# Reshaping a minibinder against a Fis family regulator

The starting design is a helical minibinder of 93 residues that lays its first and third helices against a Fis family transcriptional regulator from Pseudidiomarina atlantica. Structures and outcomes here are computed rather than measured, with every effect judged from a model of the interface.

Target: MANKNQYVGSSVDDLLKETGELAEVNAVALKRVIAWKIEQKMNAEHLSKTKMAALMRTSRSALDRLLDPTNTSVTLHTLDNAARALGKSLRIELA

Starting binder: SEERRRLRRKLRRAKRALRRNRTLLRIIVSIALGIELEEDEEVDEEEFEELVREVREQHPGEEAAAIIELLRAVFAAIERLKAAIEELEEALD

Modelled complex:
Amino acid sequence: MANKNQYVGSSVDDLLKETGELAEVNAVALKRVIAWKIEQKMNAEHLSKTKMAALMRTSRSALDRLLDPTNTSVTLHTLDNAARALGKSLRIELA
Amino acid sequence: SEERRRLRRKLRRAKRALRRNRTLLRIIVSIALGIELEEDEEVDEEEFEELVREVREQHPGEEAAAIIELLRAVFAAIERLKAAIEELEEALD
Repeated sequence: MANKNQYVGSSVDDLLKETGELAEVNAVALKRVIAWKIEQKMNAEHLSKTKMAALMRTSRSALDRLLDPTNTSVTLHTLDNAARALGKSLRIELA
Repeated sequence: SEERRRLRRKLRRAKRALRRNRTLLRIIVSIALGIELEEDEEVDEEEFEELVREVREQHPGEEAAAIIELLRAVFAAIERLKAAIEELEEALD
């Protein structure tokens, strides 16, 4: 631990590695937040997955993948679409 | 040169990482607060802390904590990547 210069010489390389790993972790964390909000709505309104998927204008299988906590393979496009679909569903209820 | 090509590749990687994190931030804020940020919108530290306060006000404590932890991680990544991009651009200048 004597080399105090490691961040000076290679700090950009270390940052790119660290932020790449963090971005993947953060995308998975976001997926879980979205899944949690979907589950809250389904529970509160007694909605089946089939009805929830219809409200979100998505397929049952796509919804299953969003809700599956073991599925960490997710794109930002998928998360963005899910967030928009969920936002529209929430706004309709509040109006 | 090989060094310049290596720096350009790092710059491209950093810019992709920045876009990814800005997209994450936009989605989180949209989900949590219903606020639509633009894709490349700058959020400074003061504006960020206002977003955090609004999450605390609008959500139960446990939900707010999870969302805030995620917001802070993404915001920190954005700020670090912006600094790295500036450093890489100076090195290529």

On the binder's first helix, R20, T23 and L24 gather around target L76, while I27, I28 and I31 cover a largely nonpolar surface that includes target L30, I34, L79 and A83. The third helix runs past target W36, N26, L15 and V12. Salt bridges join binder K10, R26, E63 and R80 to target D13, D80, K37 and E18, respectively. This design is the first baseline, and all swaps are in the binder.

## 1. A14G, I27F and L70T

A14 grazes target L16, while I27 and L70 both meet target L30, from the first and third helices. The predicted effect is strongly negative. No reliable pose emerges, so new contacts cannot be read. Crowding by phenylalanine, lost nonpolar cover at 70 or a helix loosened by glycine could each contribute.

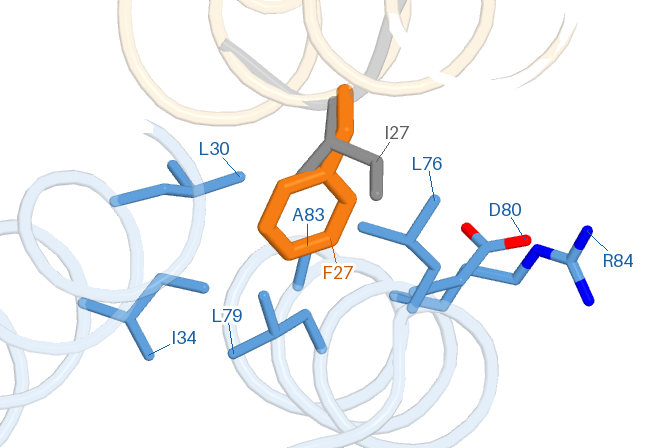
I27F laid onto the baseline pose near target L30, L79 and D80, with the old side chain gray, the new one orange and target residues blue. Throughout, dashed lines are the polar contacts of just the one model drawn; only those that persist from model to model count as bonds in the text.

## 2. H59N

Loop residue H59 only brushes target K37. With asparagine, predicted binding is improved. N59 hydrogen-bonds to the lysine, probably because its amide offers a well-placed acceptor. This variant becomes the baseline.

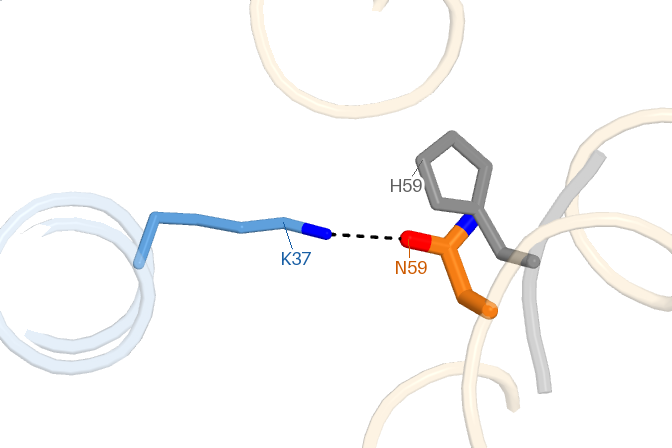
H59N beside target K37.

## 3. A17I

A17, on the first helix, hardly reaches target L16. The swap is predicted to strengthen binding and is carried forward. Isoleucine rests against target L16, T19 and G20, apparently filling space that alanine leaves open, with the glycine allowing a close approach.

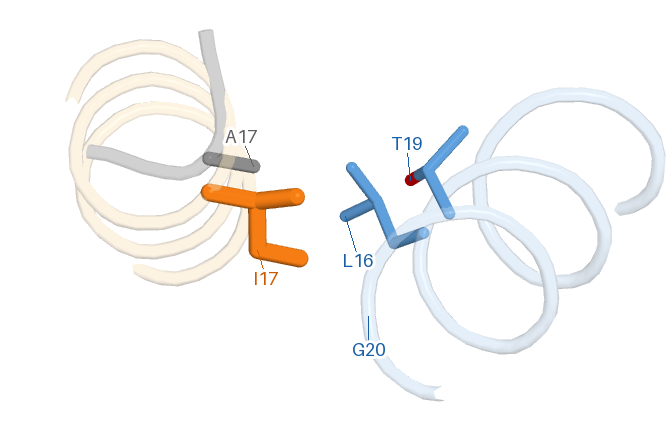
A17I with target L16, T19 and G20.

## 4. K10R, S30L and I31V

Along the first helix, K10 pairs with target D13, S30 has no consistent partner, and I31 contacts target I34, K37, A83 and L86. The modelled interaction gets stronger, and all three swaps join the baseline.

R10 keeps the salt bridge, lies against target V12 and hydrogen-bonds to the backbone of target V8. L30 covers target A83 and R84, while V31 gives up L86. Binder E87 and A91 pick up target Y7 and V8 as binder L88 draws away from V12. Leucine's added nonpolar surface is a plausible contributor, but no swap is isolated.

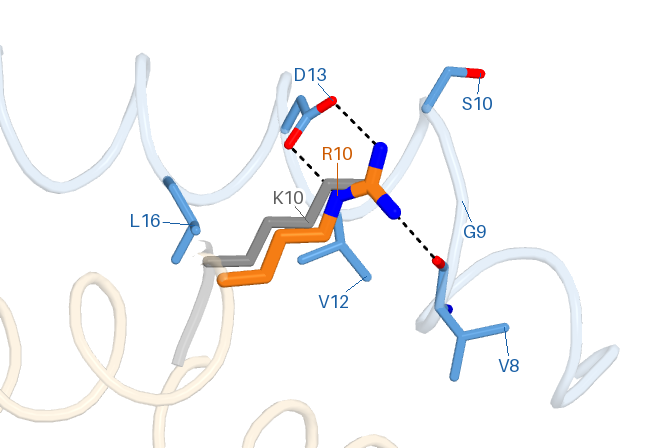
K10R with target V8, V12 and D13.

## 5. L70F, E87S and L88V

On the third helix, L70 sits against target N26, A29 and L30, E87 meets target K4 and Y7, and L88 skims target Y7, V8 and V12. This variant is predicted to bind much worse. F70 retains only A29, S87 only Y7, and V88 scarcely reaches Y7. The rigid ring may fit poorly where leucine sat, though the two shortened side chains could share the blame.

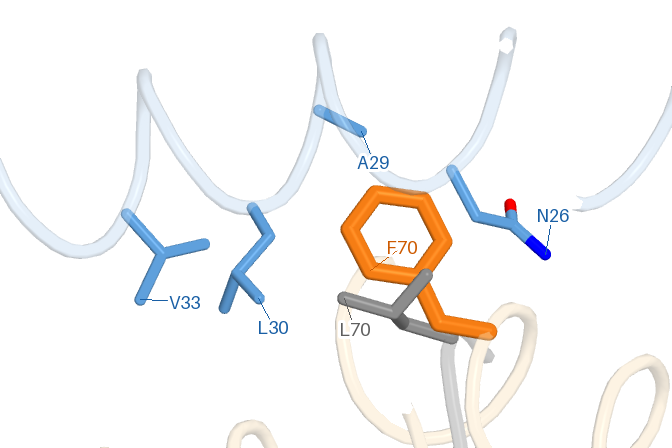
L70F with target N26, A29, L30 and V33.

## 6. N59W

N59 holds its hydrogen bond to target K37. Predicted binding is essentially unchanged with tryptophan, so asparagine stays. The ring leans on the lysine, and binder V31 gains target V33, while binder E63 loses its salt bridge and E87 leaves target Y7. Position 59 seems able to engage K37 through either polar or nonpolar contact.

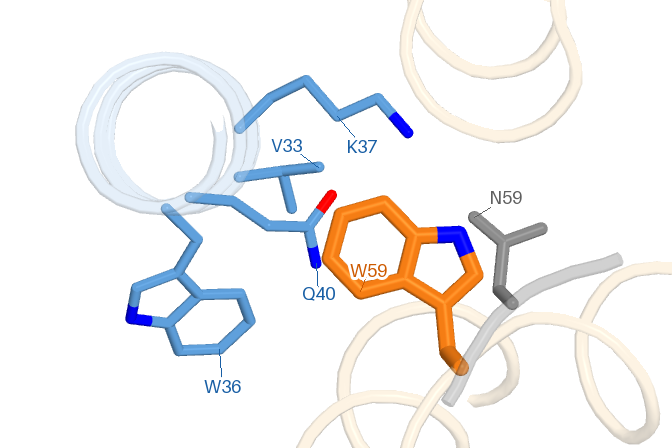
N59W with target W36 and K37.

## 7. I27V, V31D and E36W

I27 contacts target L30, L79 and D80, V31 contacts target I34, K37 and A83, and loop residue E36 pairs with target R84. Predicted binding is sharply reduced.

V27 keeps the same partners, and the new tryptophan lies against R84 without the charge pairing. D31 forms a salt bridge to K37 but abandons I34 and A83, and binder N59, E63 and I67 also lose contacts. A carboxylate on a nonpolar patch is a likely cost, although it is not tested alone.

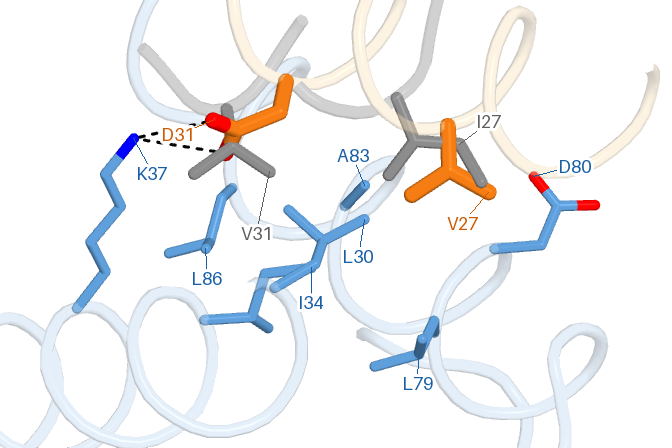
I27V and V31D with target L30, I34, K37, L79 and A83.

## 8. R26K

R26 bridges to target D80 while sitting near the like charge of target R84. Lysine makes no appreciable difference to predicted binding and is not kept. It loses the bridge and remains near R84, and several binder contacts with target Y7 and V8 lapse. These interactions appear to be dispensable.

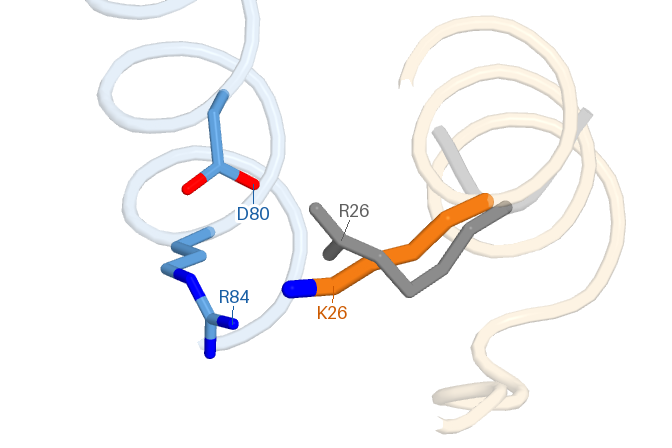
R26K with target D80 and R84.

## 9. R10V, R13Y and E36M

R10 engages target V8, V12 and D13, R13 rests on target L16, and binder E36 pairs with target R84. Together the swaps are predicted to weaken binding severely, and the model cannot place the binder with confidence. Removing three charges, two of them in salt bridges, may matter, but there are no dependable contacts to explain the result.

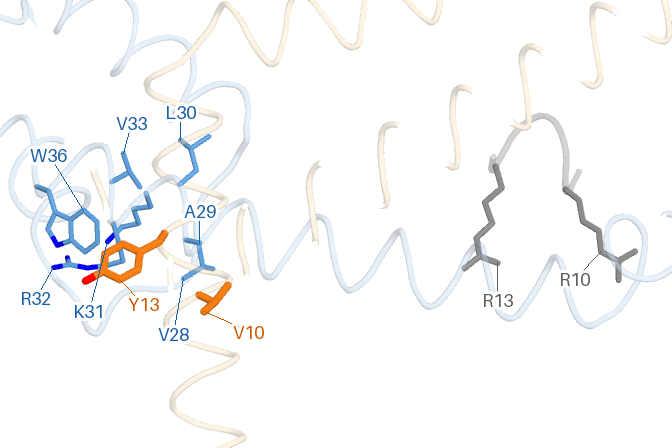
R10V and R13Y laid onto the baseline pose, with target residues including L30, V33 and W36.

## 10. A73M

A73, on the third helix, lies just within reach of target N26. The predicted effect is neutral, and alanine remains. Methionine extends to target L22 while binder A91 loses target V8, so the added reach brings no evident net benefit.

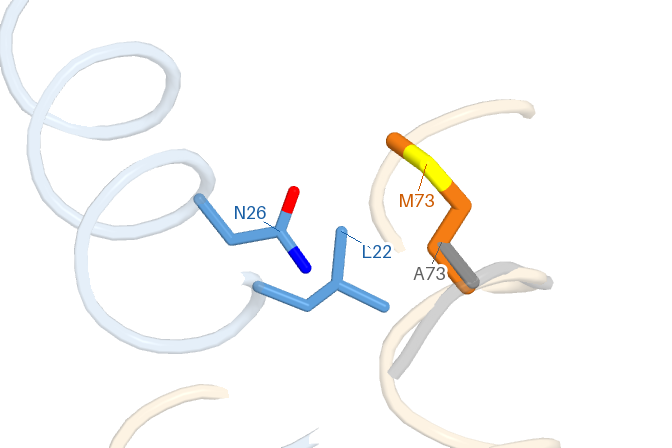
A73M with target L22 and N26.

## 11. L7R

L7 touches target V8 near the start of both chains. Predicted binding holds about level, leaving the baseline as it is. Arginine finds no stable partner, and binder R10 and A91 also let go of V8, suggesting that this edge contributes little.

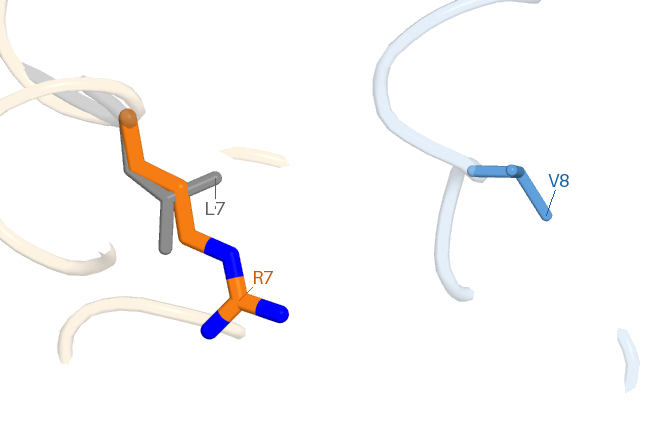
L7R beside target V8.

## 12. R10E

The swap reverses the charge of R10, which pairs with target D13 and contacts target V8 and V12. The modelled interaction is about as strong as before, and arginine is retained. E10 lies against target G9 and V12, close to the like charge of D13. Binder R13 now bridges to D13, which may compensate, and nearby nonpolar contacts reshuffle.

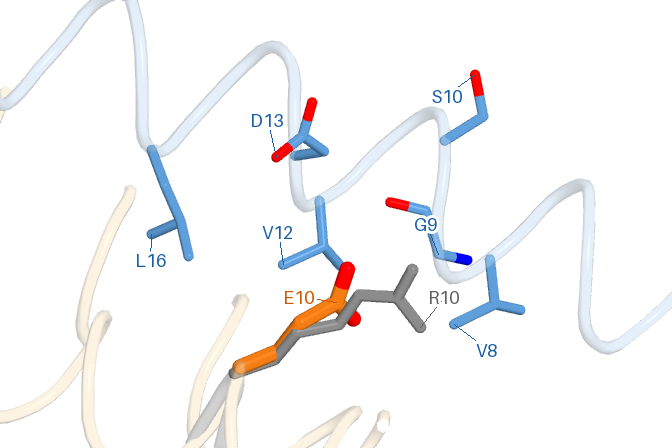
R10E with target G9, V12 and D13.

## 13. I27V, A73K and A77G

I27 sits against target L30, L79 and D80, while A73 and A77 lightly touch target N26 and T19, respectively. The predicted effect is negative. V27 loses L79, K73 still only grazes N26, G77 has no lasting contact, and contacts with target Y7 and V8 fade. Thinner packing or a glycine-weakened helix could be responsible, though valine does reach L79 in variant 7.

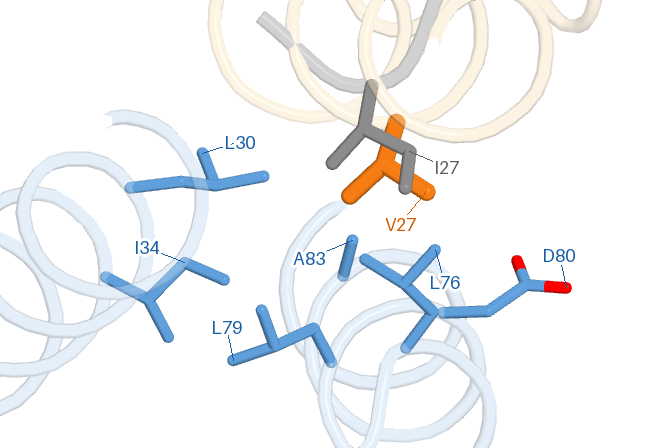
I27V with target L30, L79 and D80.

## 14. R13L

R13 lies along target L16. The leucine variant is predicted to bind about equally well and is not adopted. It preserves that contact, and binder R10 also reaches L16. Arginine's aliphatic stem probably already supplies what leucine offers.

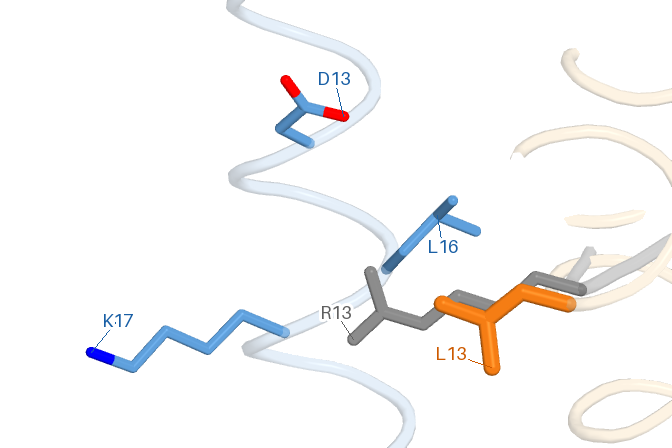
R13L with target D13, L16 and K17.

## 15. E63F

E63, on the third helix, rests against target W36 and pairs with target K37. Predicted binding shows no clear change, so glutamate stays. Phenylalanine keeps the W36 contact without the salt bridge, which, as in variant 6, appears replaceable.

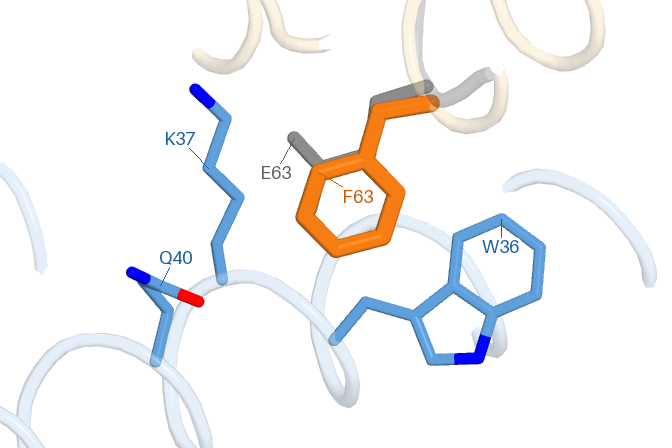
E63F with target W36, K37 and Q40.

## 16. L7D, R10S and I28D

L7 touches target V8, R10 engages target V8, V12 and D13, and I28 meets target L30. The modelled interaction gets far weaker. The binder adopts a different pose, with D7 against target V8 and V12, S10 brushing target L15, and D28 against target L30 and V33. Since positions 7 and 10 each tolerate another swap, the acid beside L30 is the leading suspect, though it is not isolated.

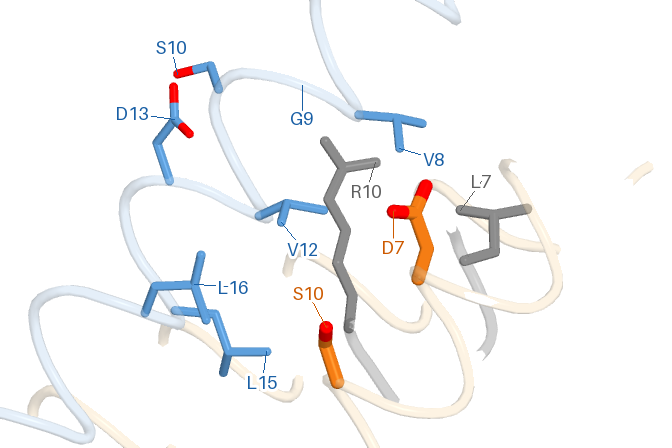
R10S and L7D with target V8, V12, D13 and L15.

## What this target wants

The best design is variant 4, carrying K10R, A17I, S30L, I31V and H59N. It is predicted to bind far better than the start, with a confidently modelled interface.

Final binder: SEERRRLRRRLRRAKRILRRNRTLLRIIVLVALGIELEEDEEVDEEEFEELVREVREQNPGEEAAAIIELLRAVFAAIERLKAAIEELEEALD

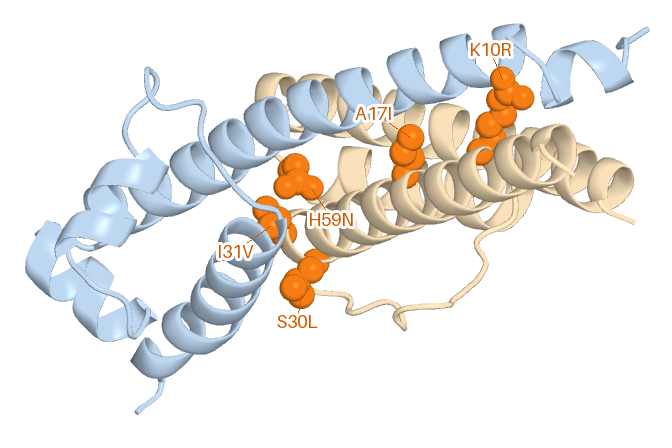
The final complex, with the target pale blue, the binder pale orange and side chains that differ from the start as orange spheres.

The predictions favor a core of aliphatic side chains: binder I27, I28 and L70 around target L30, binder L30 and V31 over target A83, and binder L24 against target L76. The clearest individual gains come from isoleucine at 17, against target L16, T19 and G20, and from asparagine at 59, facing target K37, where tryptophan serves about equally.

The rim looks more forgiving, since binder positions 7, 10, 13, 26, 63 and 73 each accept a single swap with little predicted effect. The predictions argue against acids at 28 or 31, reshaping 27 or 70, glycine within the helices and removing the pairing of binder E36 with target R84. Each of those warnings comes from combined swaps, so the individual costs remain uncertain.